# Side-chain replacements in a minibinder against a GDSL-type esterase

A loop methionine of the target, touched by three side chains of one binder helix, lay at the heart of the starting interface. The target was a GDSL-type esterase/lipase family protein from Eubacteriales, and the binder was a helical protein of 93 residues. All structures and binding effects described here were computed, not measured.

Target sequence: MKNVLFYGDSNTWGYQGDNPMHRLDADKRYTGVVAAQFPDVHFIEEGLCGRTICSTDPIDYGRNGMAMLPALLATHDPLDVIVIMLGTNDSKAMYGHSPFTISDAMDRTIKLMQSPLLWSNTMQKPQILLVAPPKMGENLADSVYYGMFDESSAALIRALPARFRTLAEKYGCAFVDGSAVTAAKCSDQIHLTAEEHAVLGRLIADKLRELL

Starting binder: SRRRREIFEAFGGAYLAVATGDKEENVRLIERLVELGVSSNDIMDRLAISARYMNEELVAELAGMSDEERFERLVERMAADPRYRRDAEYLRQ

Co-folded model of the target and the binder:
Amino acid sequence: MKNVLFYGDSNTWGYQGDNPMHRLDADKRYTGVVAAQFPDVHFIEEGLCGRTICSTDPIDYGRNGMAMLPALLATHDPLDVIVIMLGTNDSKAMYGHSPFTISDAMDRTIKLMQSPLLWSNTMQKPQILLVAPPKMGENLADSVYYGMFDESSAALIRALPARFRTLAEKYGCAFVDGSAVTAAKCSDQIHLTAEEHAVLGRLIADKLRELL
Amino acid sequence: SRRRREIFEAFGGAYLAVATGDKEENVRLIERLVELGVSSNDIMDRLAISARYMNEELVAELAGMSDEERFERLVERMAADPRYRRDAEYLRQ
């Protein structure tokens, strides 16, 4: 039986941007859309609202994705595929990132996920499916979150597909451009609608079929 | 404590700024909340919850108040509405 883990943020968790602090049903969020297409695969959901690639929130330090990844991976060893979609929260204005610093953080994260020391039981590293996160909504200036995210955030996210594609080529990862098919249409302009989750899930499932 | 009171005052101002589309004030108050040590995730959740409850009548009522009173009045109004009682309890934390 193959084991596949989704590593992501609130859009992996299924946060309802039009109904805050509520989660999309399991069959509506993209992780469940994918899982329904592979009934003989064991899927593990690790979506955490606010998760970053590497940015540390001074109060909520458990949201630093790279910092928490070694313990998480050891808990779920063995894994055949890791599907990672992060970067949206790193684009918060308060973190002050550039496209380079976000892509460097993902570079280090991929190296960590491929480290043979983490996969001690099987001596076999998982395949990685790197997913560029969705675009921010066209009406970000009118979002309840404006100021936490701003035009610099949108520009950073727009820069990620090309950079993540280069990283995927560098490390032999598979790649999906989530920003090509989704643009965060909930009123908060950050979170995906159920319809967008379905589109993203189908795109990821098509690529995942090639890896399993 | 004094820090907690400052946090609630900043949220009271932020809730109104979001509701009225005052982007400059919204940015200023988010930055203030970050300086006061509120996590970015907590800021986002609280802003989203308050915006869901706001309407034109409540905005008009809050406009004439101090930021501290705005916070307290919003939470009191939410607590009195059964649909939002849990949200009000969350905002009081």

Each mutant was made from the current lead, meaning the best design up to that point. All replacements were in the binder.

## 1. Ala51Ser

Ala51, in helix 3, only grazed target Val144. With the starting design as the baseline, Ala51Ser left predicted affinity about the same and was not kept. Serine made the same marginal contact, suggesting that its hydroxyl found no useful partner.

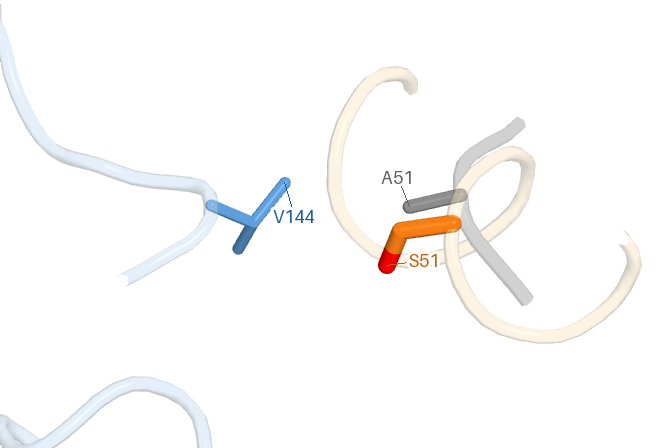
Ala51Ser beside target Val144, with the old side chain gray, the new one orange and the target blue. Dashes in these pictures mark polar contacts in a single prediction; the discussion ignores those that don't recur across predictions.

## 2. Ile30Lys

Ile30, in helix 2, rested against target Gly147. The Ile30Lys mutant was predicted to bind less tightly than the current lead and was dropped. Lysine hydrogen-bonded to the target backbone at Val144 and Tyr146 and lay against Tyr146 and Met148. Binder Asn41 gained a backbone bond to target Cys49, but binder Asn26 lost its bond to Tyr146 and binder Ser40 lost some packing. The lysine may have competed for a loop that its neighbor already held.

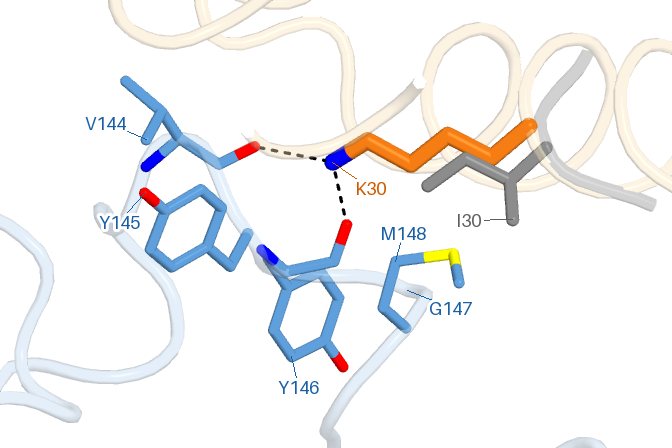
Ile30Lys with target residues Val144 through Met148.

## 3. Lys23Arg + Ser40Thr + Met44Tyr + Tyr84Phe

Lys23 formed a salt bridge with target Asp142, Ser40 hydrogen-bonded to target Asp57 and Lys92, and Met44 lay against target Tyr145, Met148 and Phe149. Tyr84 had no lasting contact. Modelled against the target, the mutant showed a large loss in affinity and was discarded. It had no reliable binding orientation, and no single replacement could be blamed.

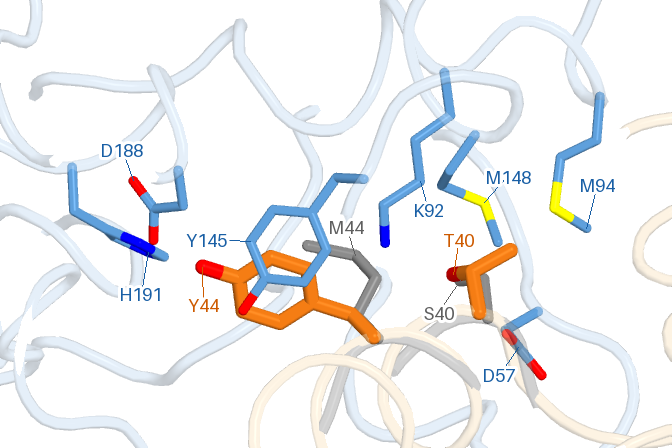
Ser40Thr and Met44Tyr, superimposed on the earlier pose, near target Asp57, Lys92, Tyr145 and Met148.

## 4. Tyr15Phe

Binder Tyr15, in helix 1, made no consistent contact with the target. Tyr15Phe raised predicted affinity, and the mutant became the current lead. Phenylalanine also stayed off the target, although binder Ile30 gained packing against target Met148. Removing the hydroxyl may have adjusted the binder's own helices, but direct contacts did not explain the gain.

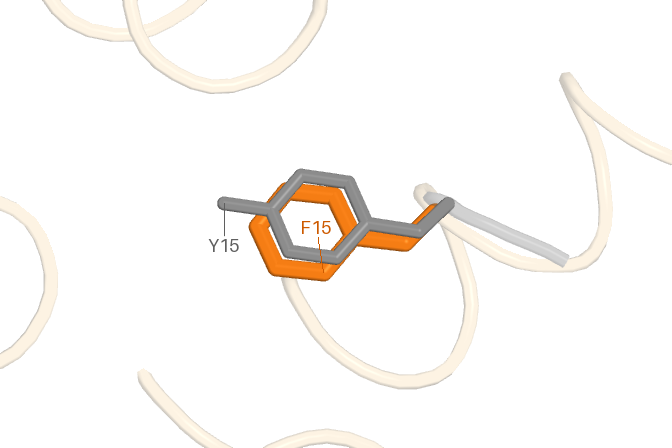
Tyr15Phe in the binder, with no target residue near enough to be drawn.

## 5. Asn26Gln

Asn26, in helix 2, hydrogen-bonded to the backbone of target Tyr146. The Asn26Gln complex was computed to be tighter than that of the current lead, and the replacement was carried forward. Glutamine bonded to the target backbone at Ser143, Val144 and Tyr146, probably because its extra methylene brought the amide within reach of more of the loop. Binder Val27 gained packing on target Tyr146 as binder Lys23 lost it, and the backbone of binder Ser40 released target Asp57.

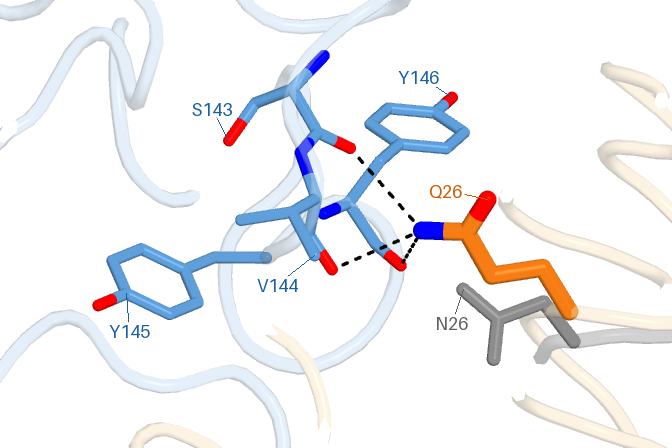
Asn26Gln with target Ser143, Val144, Tyr145 and Tyr146.

## 6. Asn41Leu + Asp45Trp + Ala48Phe + Arg86Glu

In helix 3, Asn41 hydrogen-bonded to target Asp60, Asp45 bonded to target Tyr15 and touched Met21, and Ala48 sat against target Pro20 and Tyr145. Arg86, in helix 6, brushed target Met21 and His22. The mutant showed a large predicted loss in affinity and was rejected. No dependable complex emerged, plausibly because polar bonds were removed while large rings crowded the helix face.

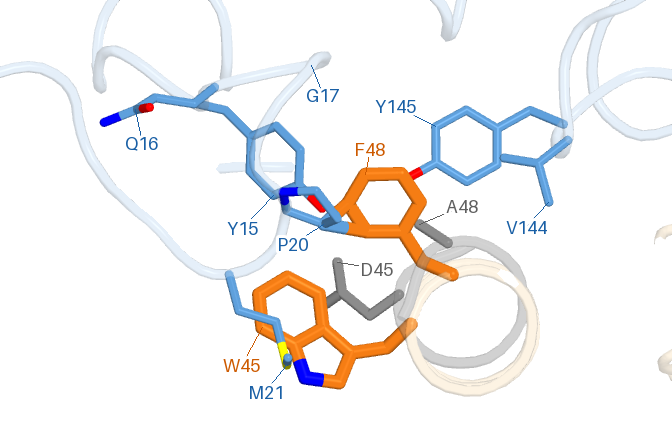
Ala48Phe and Asp45Trp near target Tyr15, Pro20, Met21 and Tyr145.

## 7. Ile7Val + Val34Ile + Asp67Asn + Tyr90Phe

Ile7 and Asp67 had no stable target contacts. Val34, in helix 2, just reached target Met94 and Met148, and Tyr90, in helix 6, leaned on target Met21. Relative to the current lead, the combination raised predicted affinity, and all four replacements were kept. Ile34 packed against target Met94, Phe90 no longer held Met21, and binder Ser40 recovered its backbone bond to target Asp57. The larger isoleucine may have filled a hydrophobic gap, but its contribution was not isolated.

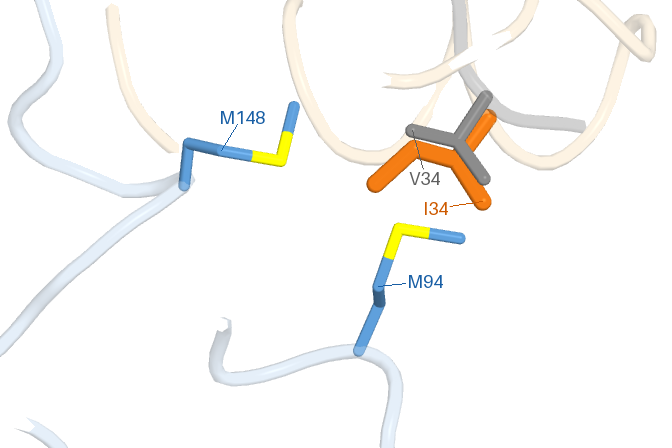
Val34Ile with target Met94 and Met148.

## 8. Val18Tyr + Lys23His + Gln26Phe + Ala48Met

All four original residues touched one target loop: Val18 at Val144, Lys23 at Ala141 and Asp142, Gln26 along its backbone, and Ala48 at Tyr145. The mutant was predicted to bind far less tightly than the current lead and was set aside. It could not be placed with confidence. Phenylalanine cannot form glutamine's side-chain bonds and histidine is mostly uncharged, so the polar hold on this loop may have weakened.

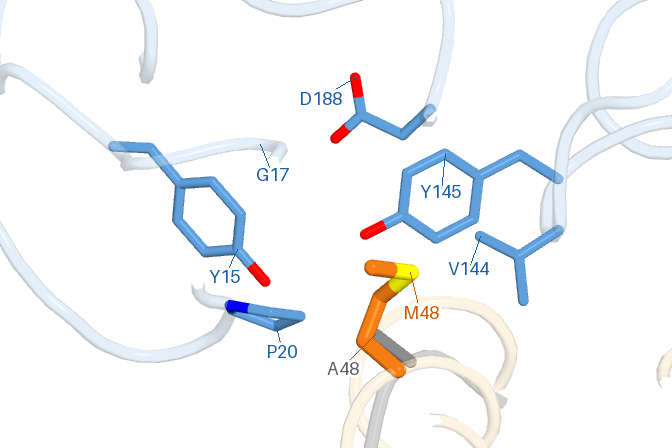
Ala48Met, superimposed on the earlier pose, near target Pro20, Val144 and Tyr145.

## 9. Lys23Met + Gln26Met + Asn41Gln + Ala48Phe

Lys23 and Gln26 made polar contacts with that same loop, Asn41 bonded to target Asp60 and Lys92, and Ala48 met target Pro20 and Tyr145. The computed result was a large loss in affinity, and the mutant was not retained. The binder moved to another surface, with both methionines on target Leu112 and Leu117, Phe48 around target Pro116, and Gln41 without a steady partner. The move suggested that the replaced residues had together helped specify the original site.

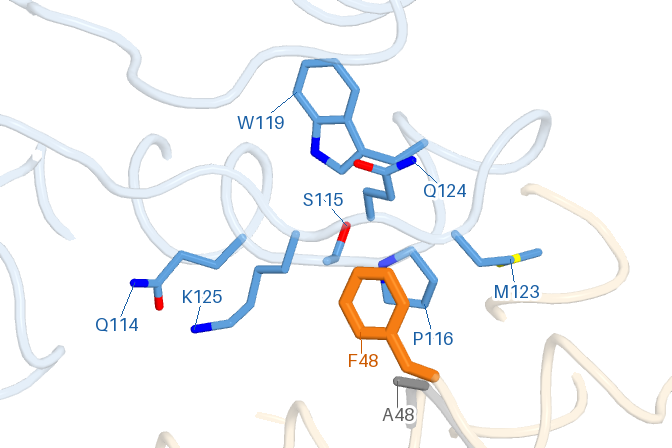
Ala48Phe near target Gln114, Pro116, Met123 and Lys125, with the old binder superimposed on the new pose.

## 10. Val18Ile

Val18, in helix 1, packed against target Val144. Val18Ile kept predicted affinity near baseline and was not adopted. Isoleucine preserved the contact, and binder Lys23 added a bond to the backbone of target Ala141. The position apparently tolerated one more carbon without profiting from it.

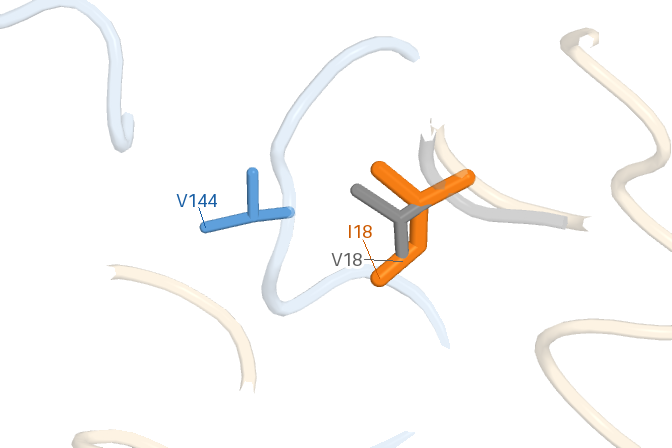
Val18Ile with target Val144.

## 11. Ser39Phe

Ser39, in the loop before helix 3, touched target Asp57 and Ile59 and hydrogen-bonded to Asp60. The Ser39Phe complex was predicted to be much weaker than that of the current lead, so serine stayed. The ring lay on target Ile59 and Asp60 without the hydrogen bond. Binder Ser40 lost its backbone bond to target Asp57 and its packing on Lys92, although binder Asn41 gained a bond to target Cys49. A bulky nonpolar group probably suited this acidic patch poorly.

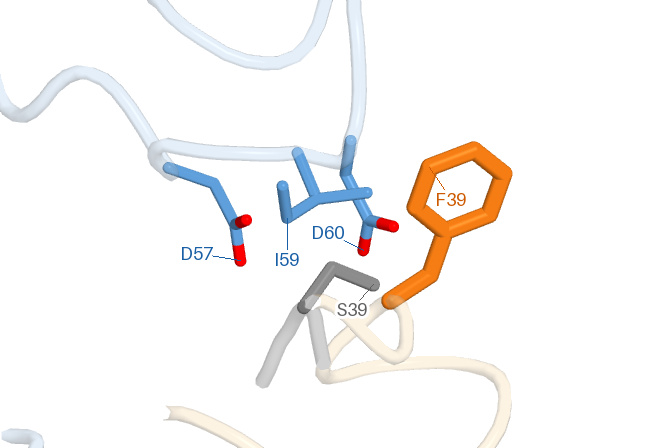
Ser39Phe with target Asp57, Ile59 and Asp60.

## 12. Gln93Ser

Gln93, the binder's last residue, had no persistent target contact. Gln93Ser gave essentially no change in modelled affinity and was not kept. Binder Lys23 regained packing on target Tyr146, but serine found no partner, consistent with a terminus outside the interface.

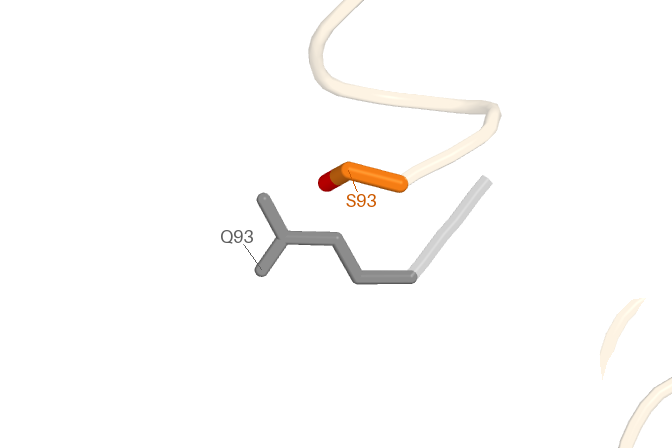
Gln93Ser, with no target residue near enough to be drawn.

## 13. Val18Trp + Lys23Arg + Ser39His + Ala48Ile

Val18 contacted target Val144, Lys23 paired with target Asp142, Ser39 bonded to target Asp60, and Ala48 met target Pro20 and Tyr145. Against the current lead, the combination sharply lowered predicted affinity and was discarded. Trp18, Arg23 and Ile48 kept their predecessors' partners and added contacts, whereas His39 only skimmed the acidic patch and binder Ser40 lost packing on target Lys92. The resemblance to Ser39Phe pointed toward position 39, though added bulk elsewhere could have contributed.

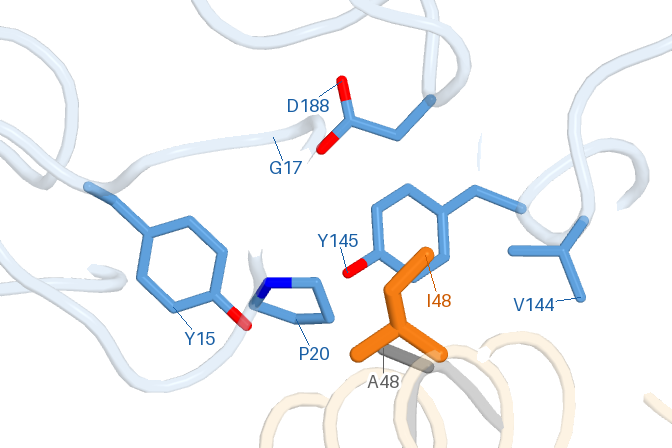
Ala48Ile near target Pro20, Val144 and Tyr145.

## 14. Gly37Lys

Gly37, in the loop after helix 2, had no regular target partner. The Gly37Lys mutant was expected to bind about as tightly as the current lead and was not adopted. Lysine reached target Ile59, a contact perhaps too exposed to matter.

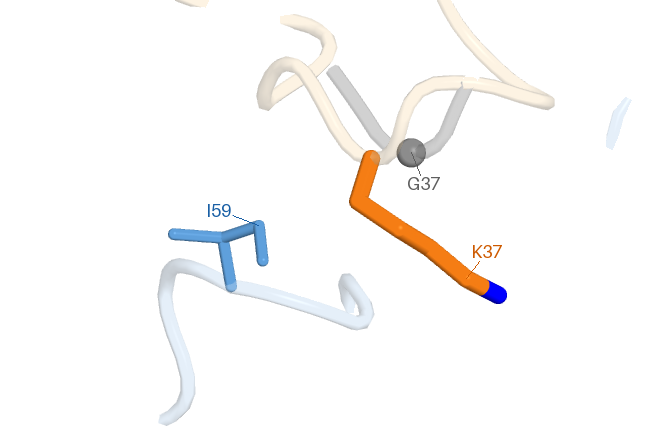
Gly37Lys with target Ile59.

## 15. Met44Tyr

Met44, in helix 3, nestled among target Tyr145, Met148 and Phe149. Met44Tyr alone produced a large loss in computed affinity and was rejected. Tyrosine kept those partners and added target Lys92, but binder Ile34 left target Met94, and binder Ser40 lost its backbone bond to Asp57 and packing on Lys92. The rigid ring probably displaced neighbors where flexible methionine had fitted, which may also have hurt mutant 3.

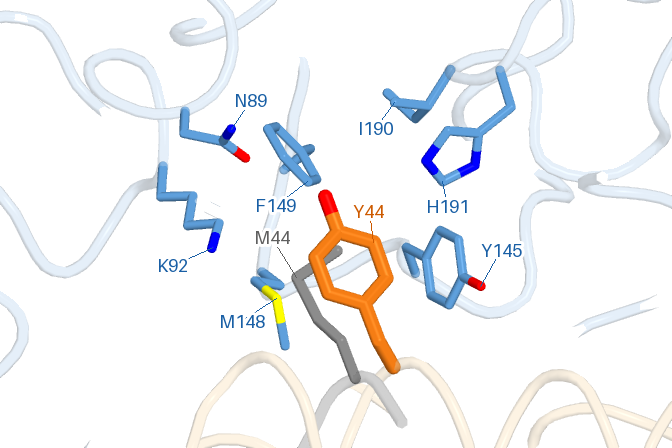
Met44Tyr among target Lys92, Tyr145, Met148 and Phe149.

## 16. Gln26Val + Ile34Leu + Asp45Tyr + Leu47Phe

Gln26 bonded to the target loop backbone, Ile34 touched target Met94, Asp45 lay on target Met21, and Leu47 grazed target Val144. Together the replacements lowered predicted affinity far below baseline, and none was kept. No trustworthy pose was obtained. Loss of the glutamine amide was one possible cause, inseparable from the other changes.

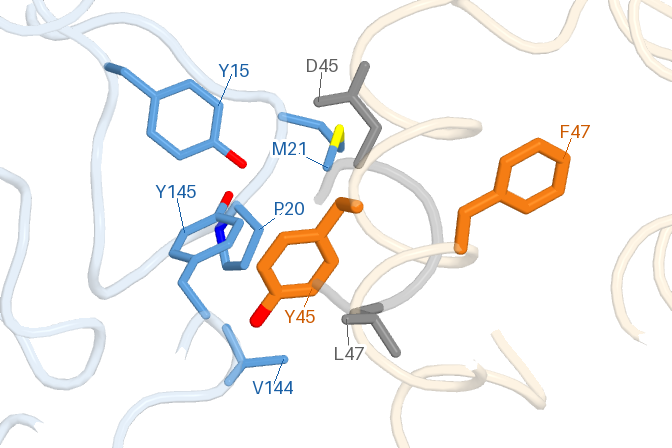
Asp45Tyr and Leu47Phe near target Tyr15, Pro20, Met21, Val144 and Tyr145.

## 17. Lys23Thr

Lys23, in helix 2, lay against target Ala141 and formed the salt bridge with Asp142. The Lys23Thr mutant was predicted to bind far less tightly than the current lead and was dropped. Its position on the target was uncertain. Threonine is short and neutral, so loss of the charge pair was a likely reason.

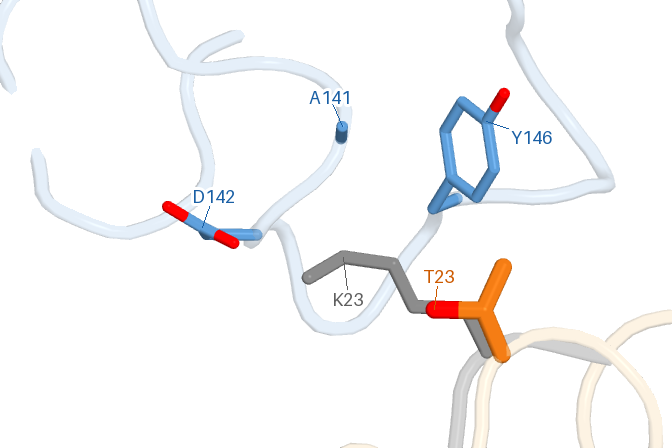
Lys23Thr, superimposed on the earlier pose, near target Ala141, Asp142 and Tyr146.

## The resulting design and the target's preferences

The best design was mutant 7, carrying Ile7Val + Tyr15Phe + Asn26Gln + Val34Ile + Asp67Asn + Tyr90Phe. Its predicted binding was far better than that of the start, and its interface was modelled with confidence.

Final binder: SRRRREVFEAFGGAFLAVATGDKEEQVRLIERLIELGVSSNDIMDRLAISARYMNEELVAELAGMSNEERFERLVERMAADPRYRRDAEFLRQ

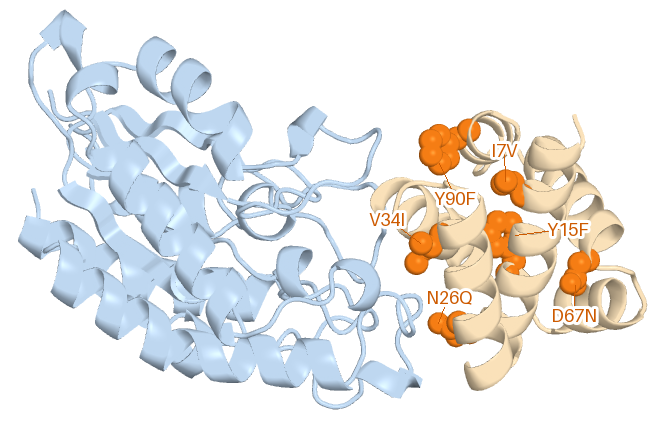
The final complex, with the target pale blue, the binder pale orange and side chains that differ from the start as orange spheres.

Along the target loop from Ala141 to Phe149, the predictions favored a long, positive side chain at binder position 23 for Asp142 and glutamine at 26 for the backbone. Aliphatic residues at 18, 27, 30 and 43 and flexible methionine at 44 supplied the packing, with isoleucine at 34 reaching target Met94. At target Asp57, Asp60 and Lys92, the favored design used small hydrogen-bonding residues at 39 to 41, of which only Ser39 was tested alone. Binder Asp45, Ala48, Ile49 and Arg52 covered target Asn19 to Met21, and phenylalanine was preferred at binder position 15, outside the interface.

The predictions disfavored threonine at 23, lysine at 30 and aromatic rings at 39 or 44. Every mutant that enlarged Ala48 also fared much worse, though always alongside other replacements. Overall, they favored conservative changes that preserved the polar contacts over added bulk at the interface.